# Reshaping a nanobody against a SIS domain protein

The target is a SIS domain-containing protein from a Clostridiales bacterium.

Target sequence: MINFTKRRKEMLADIEEQYLGIEQAQLDALVDAILEAPRVFTAGWGRAGNIVRILGMNLVHLGKTVFCVGDNSTPAIEKGDLLIIFSASGNTKTITVLCEQAKHFGAKVALISRGGTASAMGQLADLNVVIPPLSHCGRKAGCEPTECYGLTTYQTAFIVSDLVEEMIMDRTGQTLDDIWRHHNNLE

Starting nanobody, numbered sequentially along the chain: QVQLQESGGGLVQPGGSLRLSCAASGDFASIDMIGWYRQAPGHQRELVAVKIMRNFISYTESVKGRFTISRDNARKMVYLQMNSLKPEDTAVYYCNAVKVNLGYDDNTEDDYWGQGTQVTVSS

Folding the sequences together gives this model.
């Protein structure tokens, strides 16, 4: 029987390793790009898509105009816009096409990924926030595929979405009252 | 699984039109991206048109305003309407479909291709 108290401790240690392994300069560059862009677009599939939509919602609370790629109301991307992508591998063809198109129209691409700058999207992105792979996966002989899961990558990216919001508030001086004024009032 | 078969290619004069068809078999409803690629002799295969999700459509610059990609789910068909054809449009045209598989720790993709159909625009 699995000891889930032990599993909780192991998961927290993995999240800590990945989260602290993110380069601060990459987070700073993402914040700079968000503040500079007149509009932000988010894209990703499945859990990655859900997490980057949460980042998008945090940015709406901070007064940014945000669109989710795939929604009927999403307008054409334009020069000066920012496309923020979360993709664990950085290699999905369908999202790589979106990156190419965004760059073609003169938008900037920011990639949050484990695959990093070596991935297809990482090569195209103007900036990368790399969630480093766990130090123990791929180096441990006999490691089961389930033990090398990138699940903490999604959890780390979720925490990053809140950290980015906090970083922006620190930069701009925005307060909880400012955030509340932009909060969705049709819930 | 999805199998794709193109048709509708042929010889056409400059300024003419062709409509390429791509008949799909199998689980077409699960397809998240449809596309058309082309390859001229001595060149790499290049993207012509793509439709991802419900409303993202993109064309390579040289065909914008002249070509239209569409999808008919009821008939399991993908189309490329090509208007105002030019000699530089001469190529083998390939239908492409991509299914995104939502994975436990990452997403994967199944990538399906047709065999191609020749389009020749006389100079």
């Amino acid at each position: 029987m699995i000891n889930f108290t032990k599993r909780r401790k192991e998961m927290l240690a993995d999240i800590e390793e990945q989260y602290l392994g993110i380069e601060q300069a990459q987070l700073d560059a993402l914040v700079d790009a968000i503040l500079e862009a007149p509009r932000v677009f988010t894209a990703g599939w499945g859990r990655a898509g859900n997490i980057v939509r949460i980042l998008g919602m945090n940015l709406v609370h901070l007064g940014k105009t945000v669109f989710c790629v795939g929604d009927n109301s999403t307008p054409a991307i334009e020069k000066g816009d920012l496309l923020i992508i979360f993709s664990a591998s950085g290699n999905t063809k369908t999202i790589t096409v979106l990156c190419e198109q965004a760059k073609h129209f003169g938008a900037k691409v920011a990639l949050i990924s484990r695959g990093g700058t070596a991935s297809a999207m990482g090569q195209l992105a103007d900036l990368n926030v790399v969630i480093p792979p766990l130090s123990h996966c791929g180096r441990k002989a006999g490691c089961e595929p389930t033990e090398c899961y990138g699940l903490t990558t999604y959890q780390t990216a979720f925490i990053v979405s809140d950290l980015v919001e906090e970083m922006i508030m620190d930069r701009t001086g925005q307060t909880l009252d400012d955030i509340w004024r932009h909060h969705n009032n049709l819930e | 699984q999805v199998q794709l078969q193109e048709s509708g290619g042929g010889l056409v004069q400059p300024g003419g039109s062709l409509r390429l068809s791509c008949a799909a078999s199998g689980d077409f409803a699960s397809i998240d991206m449809i596309g058309w690629y082309r390859q001229a002799p001595g060149h790499q295969r290049e993207l012509v048109a793509v439709k991802i999700m419900r409303n993202f459509i993109s064309y390579t610059e040289s065909v914008k305003g002249r070509f239209t990609i569409s999808r008919d789910n009821a008939r399991k068909m993908v189309y490329l309407q090509m208007n105002s054809l030019k000699p530089e449009d001469t190529a083998v045209y390939y239908c492409n479909a991509v299914k995104v598989n939502l994975g436990y720790d990452d997403n994967t993709e199944d990538d399906y291709w047709g065999q191609g159909t020749q389009v020749t625009v006389s100079s």

All structures and effects on binding described here are computed estimates, and none has been tested at the bench.

## Across the binding loops

What does p.Asp111Glu do to the salt bridge between the nanobody's Asp111 and the target's Lys93? The change is predicted to be harmless. Glutamate forms the same bridge, so the pairing seems to accept either acid. With nothing gained, the starting design remains the parent, the best design so far and the base for each new mutant.

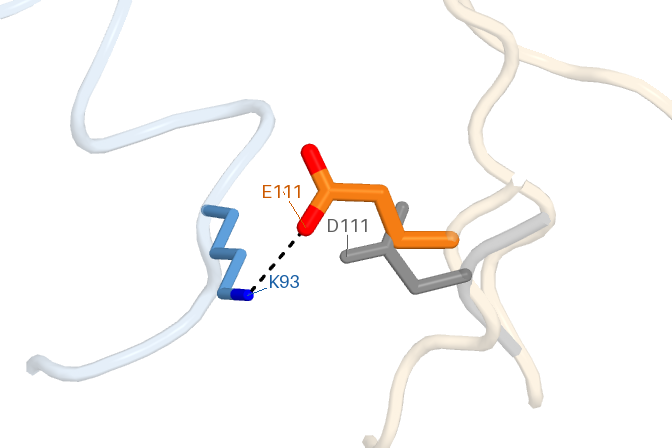
p.Asp111Glu beside target Lys93, with the old side chain in gray, the new one in orange and target residues in blue. Dashes in these pictures mark polar contacts in a single prediction; the text follows the consensus of the predictions, so the two can differ.

How does p.Asp32Tyr fare together with p.Phe56Ile? Asp32 rests on the target's Trp45, and Phe56 on its Leu98 and Gln101. This mutant is predicted to bind worse and is set aside. Tyr32 stays on Trp45, Ile56 shifts to target Val69 and Gly70, and hydrogen bonds to target His104 and Lys93 disappear. Neither change can be blamed individually.

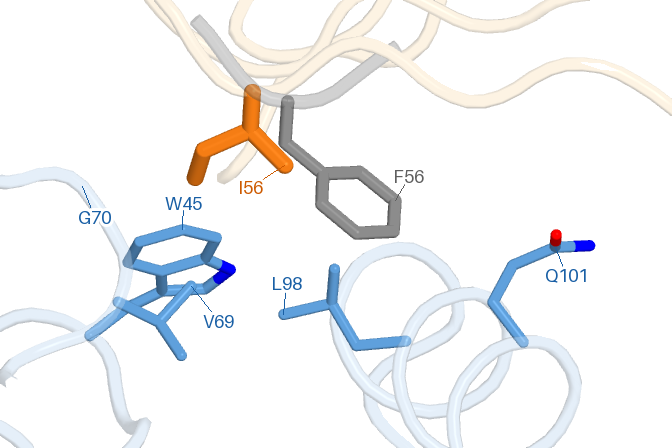
p.Phe56Ile with target Trp45, Val69, Gly70, Leu98 and Gln101.

## CDR3 from Trp45 to Thr94 of the target

Can p.Leu102Glu put a charge where leucine lies against the target's Trp45 and Gly46? It is predicted to be tolerated, without displacing the parent. Glu102 keeps only the Gly46 contact, but nanobody Asn107 now leans on Trp45, perhaps compensating.

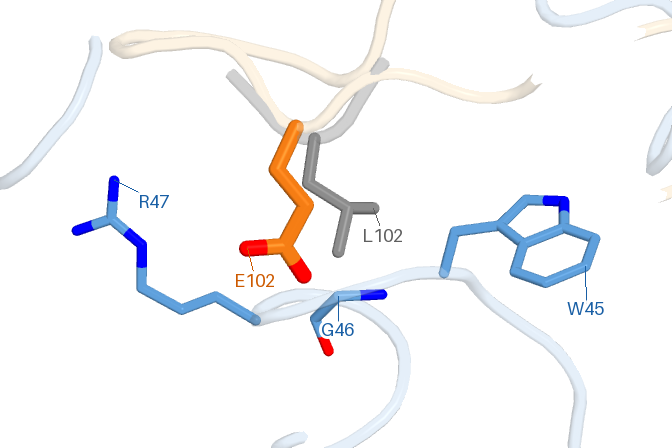
p.Leu102Glu near target Trp45, Gly46 and Arg47.

What about p.Leu102Asn with p.Glu109Asp? Leu102 covers that same patch, while Glu109 lies along the target's Thr92 and Lys93, hydrogen bonding to the backbone of Lys93 and Thr94 and to the Thr94 side chain. The pair is predicted to be severely damaging and is dropped. No reliable bound arrangement emerges, so there are no contacts to explain why.

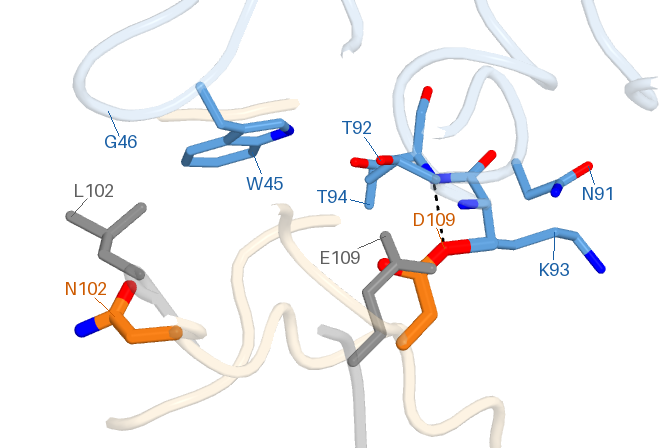
p.Leu102Asn and p.Glu109Asp with target Trp45, Gly46 and Asn91 through Thr94.

Does ring size matter in p.Tyr104Trp, where tyrosine touches the target's Tyr149 and Leu151? Predicted binding is about the same, and the parent stays. Tryptophan keeps Leu151 and trades Tyr149 for target Arg47, apparently an even exchange.

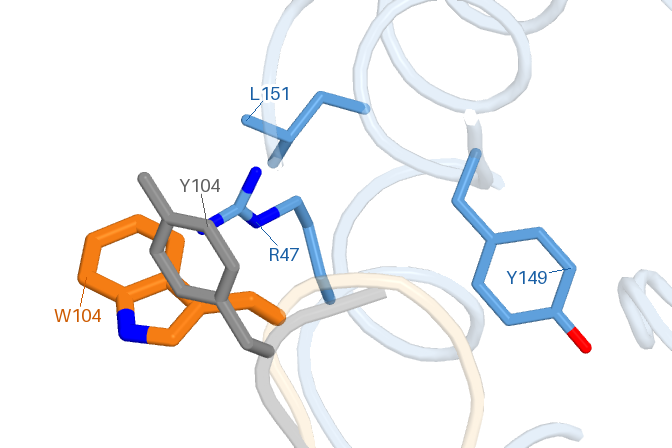
p.Tyr104Trp among target Arg47, Tyr149 and Leu151.

What if p.Tyr104Leu removes that ring while p.Arg54Val, in CDR2, replaces an arginine that hydrogen bonds to the target's Asn72? Together they are predicted to be harmless, though they earn no place in the parent. Both new side chains only graze the target, suggesting that neither original contact is essential.

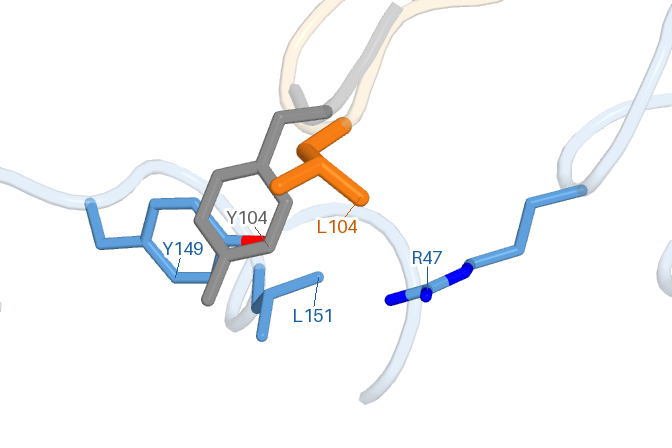
p.Tyr104Leu with target Arg47, Tyr149 and Leu151.

How does p.Glu109Asp behave alone, shortening the side chain that reaches the target's Thr92, Lys93 and Thr94? By the score it is level with the parent, which is retained. Aspartate still contacts Thr92 and Lys93 and bonds to the Lys93 backbone, but loses its bonds to Thr94. The earlier double mutant's steep drop therefore probably reflects Asn102 or the combination.

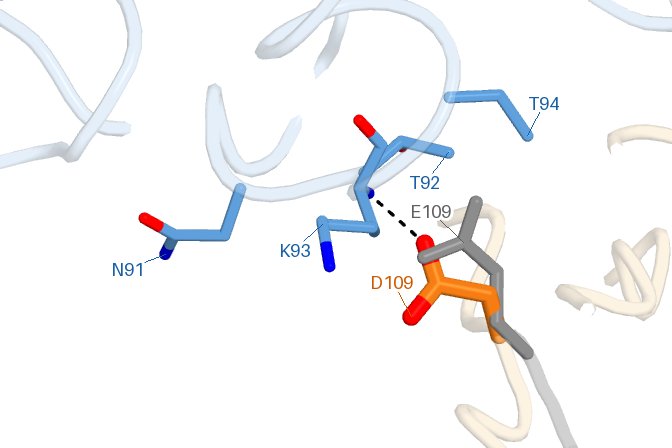
p.Glu109Asp beside target Asn91 through Thr94.

What happens when p.Tyr104Phe takes the hydroxyl off the ring lying against the target's Tyr149 and Leu151? The change is predicted to be neutral and is not kept. Phenylalanine holds on to Leu151 alone, so the hydroxyl and the Tyr149 contact appear dispensable.

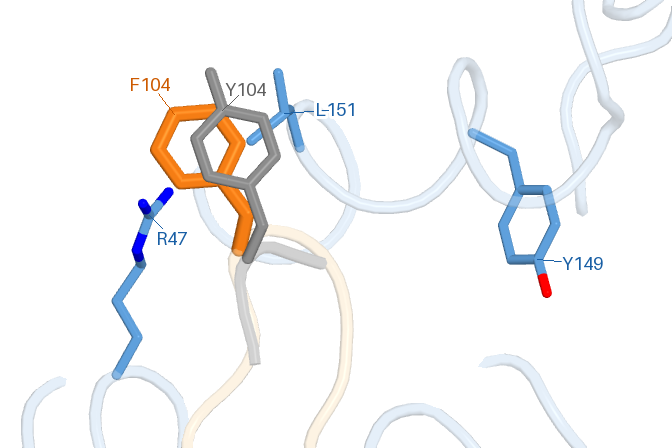
p.Tyr104Phe near target Arg47, Tyr149 and Leu151.

And p.Asn107Ala, at an asparagine that hydrogen bonds to the backbone of the target's Trp45? This is predicted to be tolerated, leaving the parent in place. Alanine only brushes target Trp45 and Thr92, but a new backbone bond from nanobody Tyr104 to target Arg47 may offset the loss.

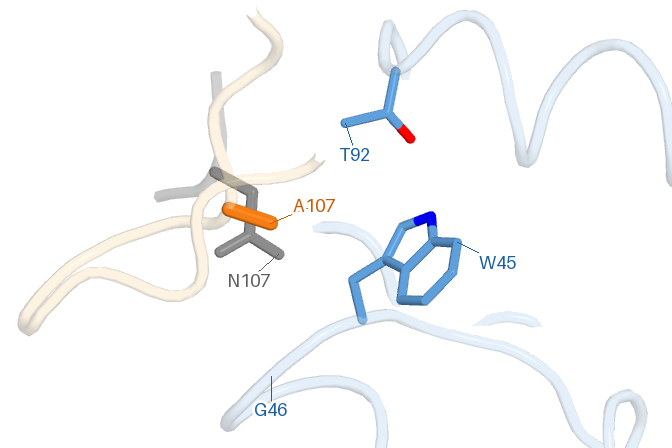
p.Asn107Ala with target Trp45, Gly46 and Thr92.

## Polar contacts in CDR2 and CDR3

How does p.Asn55His affect a CDR2 position that bonds to the backbone of the target's Asp71? The mutant is predicted to bind about as well as the parent and is not adopted. Histidine rests on neighboring target Asn72 and hydrogen bonds to it, seemingly swapping one polar partner for another.

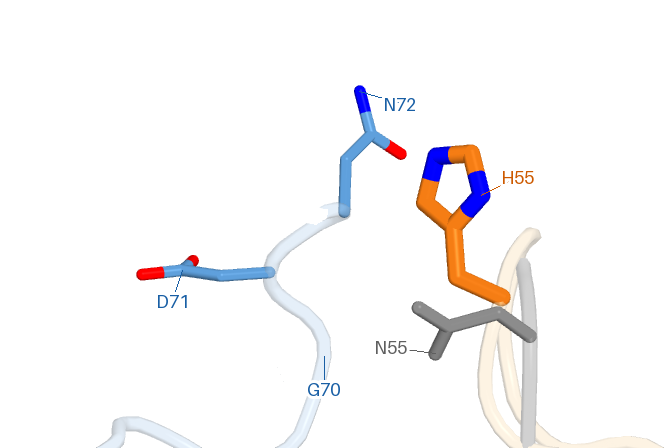
p.Asn55His beside target Gly70, Asp71 and Asn72.

What does p.Glu109Pro do where glutamate bonds to the target's Lys93 and Thr94? It is predicted to impair binding drastically and is discarded. The complex cannot be modeled with confidence. Proline lacks the carboxylate that glutamate and aspartate both offer the target's backbone, and it may also distort CDR3.

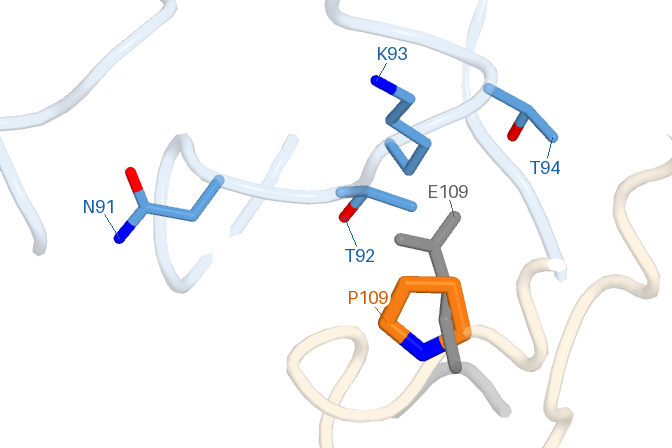
p.Glu109Pro with target Asn91 through Thr94.

Can the branched side chain of p.Tyr104Ile stand in for tyrosine against the target's Tyr149 and Leu151? It is predicted to be harmless, so the parent again stands. Isoleucine gives up both contacts, and its backbone bonds to target Arg47. Evidently this position does not need an aromatic ring.

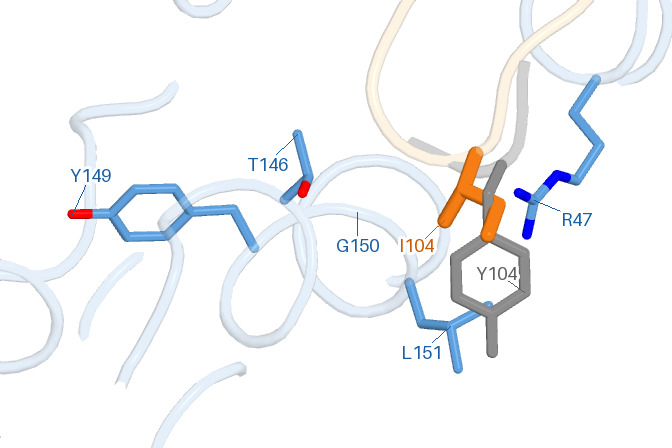
p.Tyr104Ile among target Arg47, Thr146, Tyr149, Gly150 and Leu151.

What comes of p.Arg54Gly plus p.Leu102Glu, replacing residues that contact the target's Asn72 and its Trp45 and Gly46, respectively? The score hardly moves, and neither change is kept. Gly54 has no lasting contact, but nanobody Asn55 picks up a bond to Asn72, and Glu102 forms a salt bridge with target Arg47. Gains and losses may simply cancel.

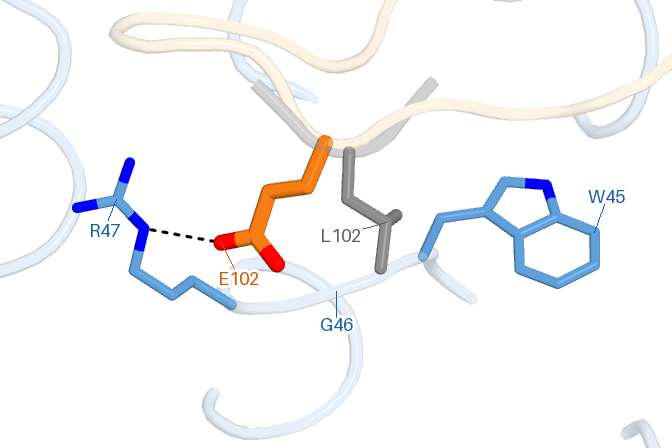
p.Leu102Glu with target Trp45, Gly46 and Arg47.

## The target's helix from Lys93 to Gln101

What does p.Ser58Pro do in CDR2, where serine touches and hydrogen bonds to the target's Gln101? It is predicted to improve binding, and this mutant becomes the parent. Proline loses the bond but sits against both Gln101 and target Val97, which the nanobody's framework Leu47 now also reaches. Better nonpolar coverage of Val97 probably outweighs the lost bond.

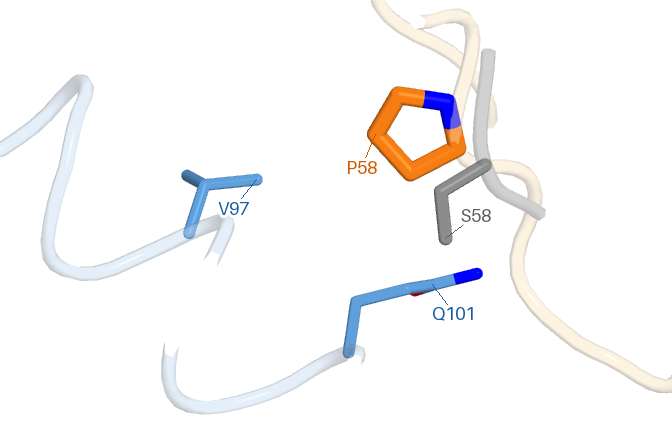
p.Ser58Pro against target Val97 and Gln101.

How does p.Glu109Asp fare with Pro58 present and Glu109 still gripping the target's Thr92, Lys93 and Thr94? This time it is inferior by the score, so glutamate stays. Aspartate again bonds to the Lys93 backbone and misses Thr94, but now also loses its packing against Lys93, while nanobody Val98 leaves Thr94. The shorter acid may be a marginal fit whose cost depends on the rest of the design.

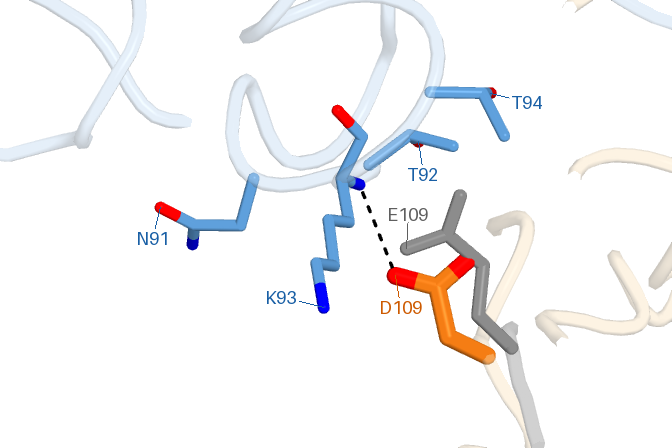
p.Glu109Asp near target Asn91 through Thr94.

What follows from p.Phe56Val, which removes the ring resting on the target's Leu98 and Gln101? The change is predicted to be advantageous and joins Pro58 in the parent. Valine makes only glancing contact, but nanobody Ile52 gains target Trp45, and Asn55 bonds to the backbone of target Gly70. Less bulk may let CDR2 settle differently. The similar Ile56 was in a losing mutant, but it came with Tyr32 and without Pro58, so the two are not directly comparable.

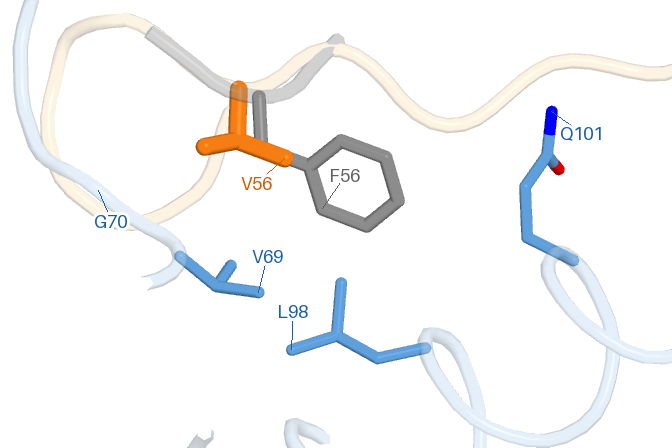
p.Phe56Val with target Val69, Gly70, Leu98 and Gln101.

## Target loops facing CDR2 and CDR3

How does p.Asn55Thr combine with p.Leu102Glu? Asn55 now hydrogen bonds to the target's Gly70, Asp71 and Asn72, and Leu102 still lies on its Trp45 and Gly46. The pair is predicted to be harmful and is left behind. Thr55 finds no stable partner, Glu102 bridges to target Arg47, and Pro58 slips off target Val97. Since Glu102 was tolerated before, losing the Asn55 bonds is the likelier cause, though it was not tested alone.

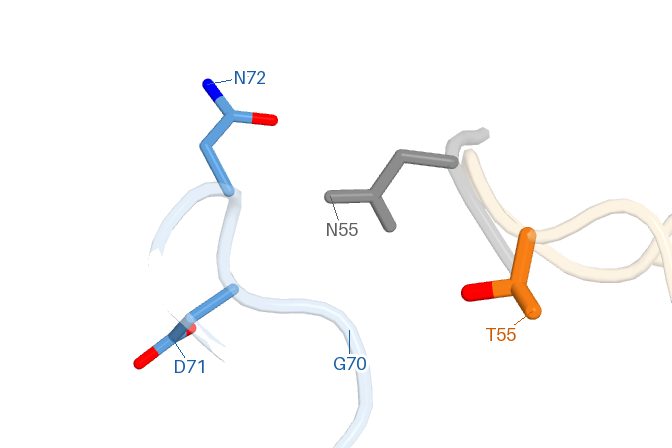
p.Asn55Thr beside target Gly70, Asp71 and Asn72.

What about p.Asp105Tyr with p.Asp106Glu? Asp105 touches the target's Gly150, while Asp106 contacts its Ala88 and Ser89 and forms a salt bridge with its Arg114. The mutant is predicted to bind better, and both changes are kept. Tyr105 spreads over Gly150 and target Leu151, its backbone bonding to target Tyr154, while Glu106 retains only the salt bridge. Added nonpolar contact is a plausible reason, but the credit cannot be divided between the changes.

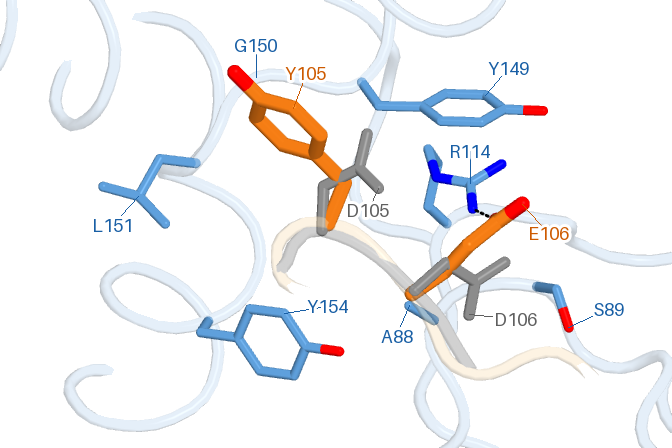
p.Asp105Tyr and p.Asp106Glu with target Ala88, Ser89, Arg114, Tyr149 through Leu151 and Tyr154.

## What the target asks of a binder

The best design carries p.Phe56Val, p.Ser58Pro, p.Asp105Tyr and p.Asp106Glu. It is predicted to bind far better than the starting nanobody, and its interface is modeled with confidence.

Its sequence: QVQLQESGGGLVQPGGSLRLSCAASGDFASIDMIGWYRQAPGHQRELVAVKIMRNVIPYTESVKGRFTISRDNARKMVYLQMNSLKPEDTAVYYCNAVKVNLGYYENTEDDYWGQGTQVTVSS

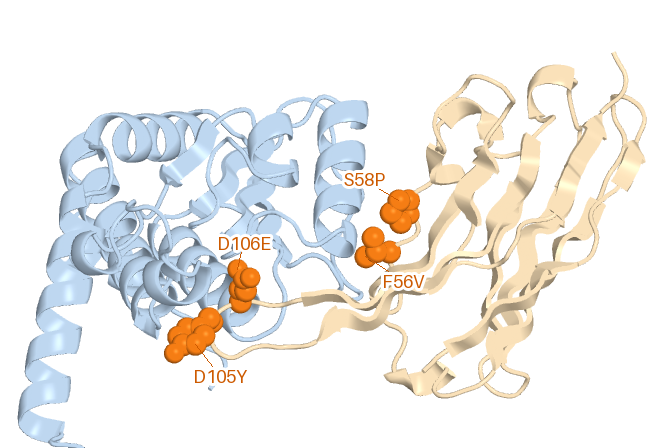
The final complex, with the target in pale blue, the nanobody in pale orange and side chains that differ from the start as orange spheres.

The predictions favor nonpolar coverage of the target's Trp45 and the helix face bearing Val97 and Leu98. Nanobody Met33, Ile52, Met53 and Val100 supply much of it, and the design does better with proline at 58 and a small valine at 56. In CDR3, the favored arrangement has glutamate at 109 to reach target Lys93 and Thr94, either acid at 111 for Lys93, and Tyr105 over target Leu151 paired with Glu106 facing target Arg114. Position 55 appears to want a side chain that can hydrogen bond to the target's Gly70 to Asn72 loop.

Nanobody positions 54, 104 and 107 look permissive, and 102 can take glutamate, at least in the starting design. The predictions argue most strongly against proline at 109 and against Asn102 combined with Asp109. They also disfavor Asp109 once Pro58 is present, Tyr32 with Ile56, and Thr55 with Glu102.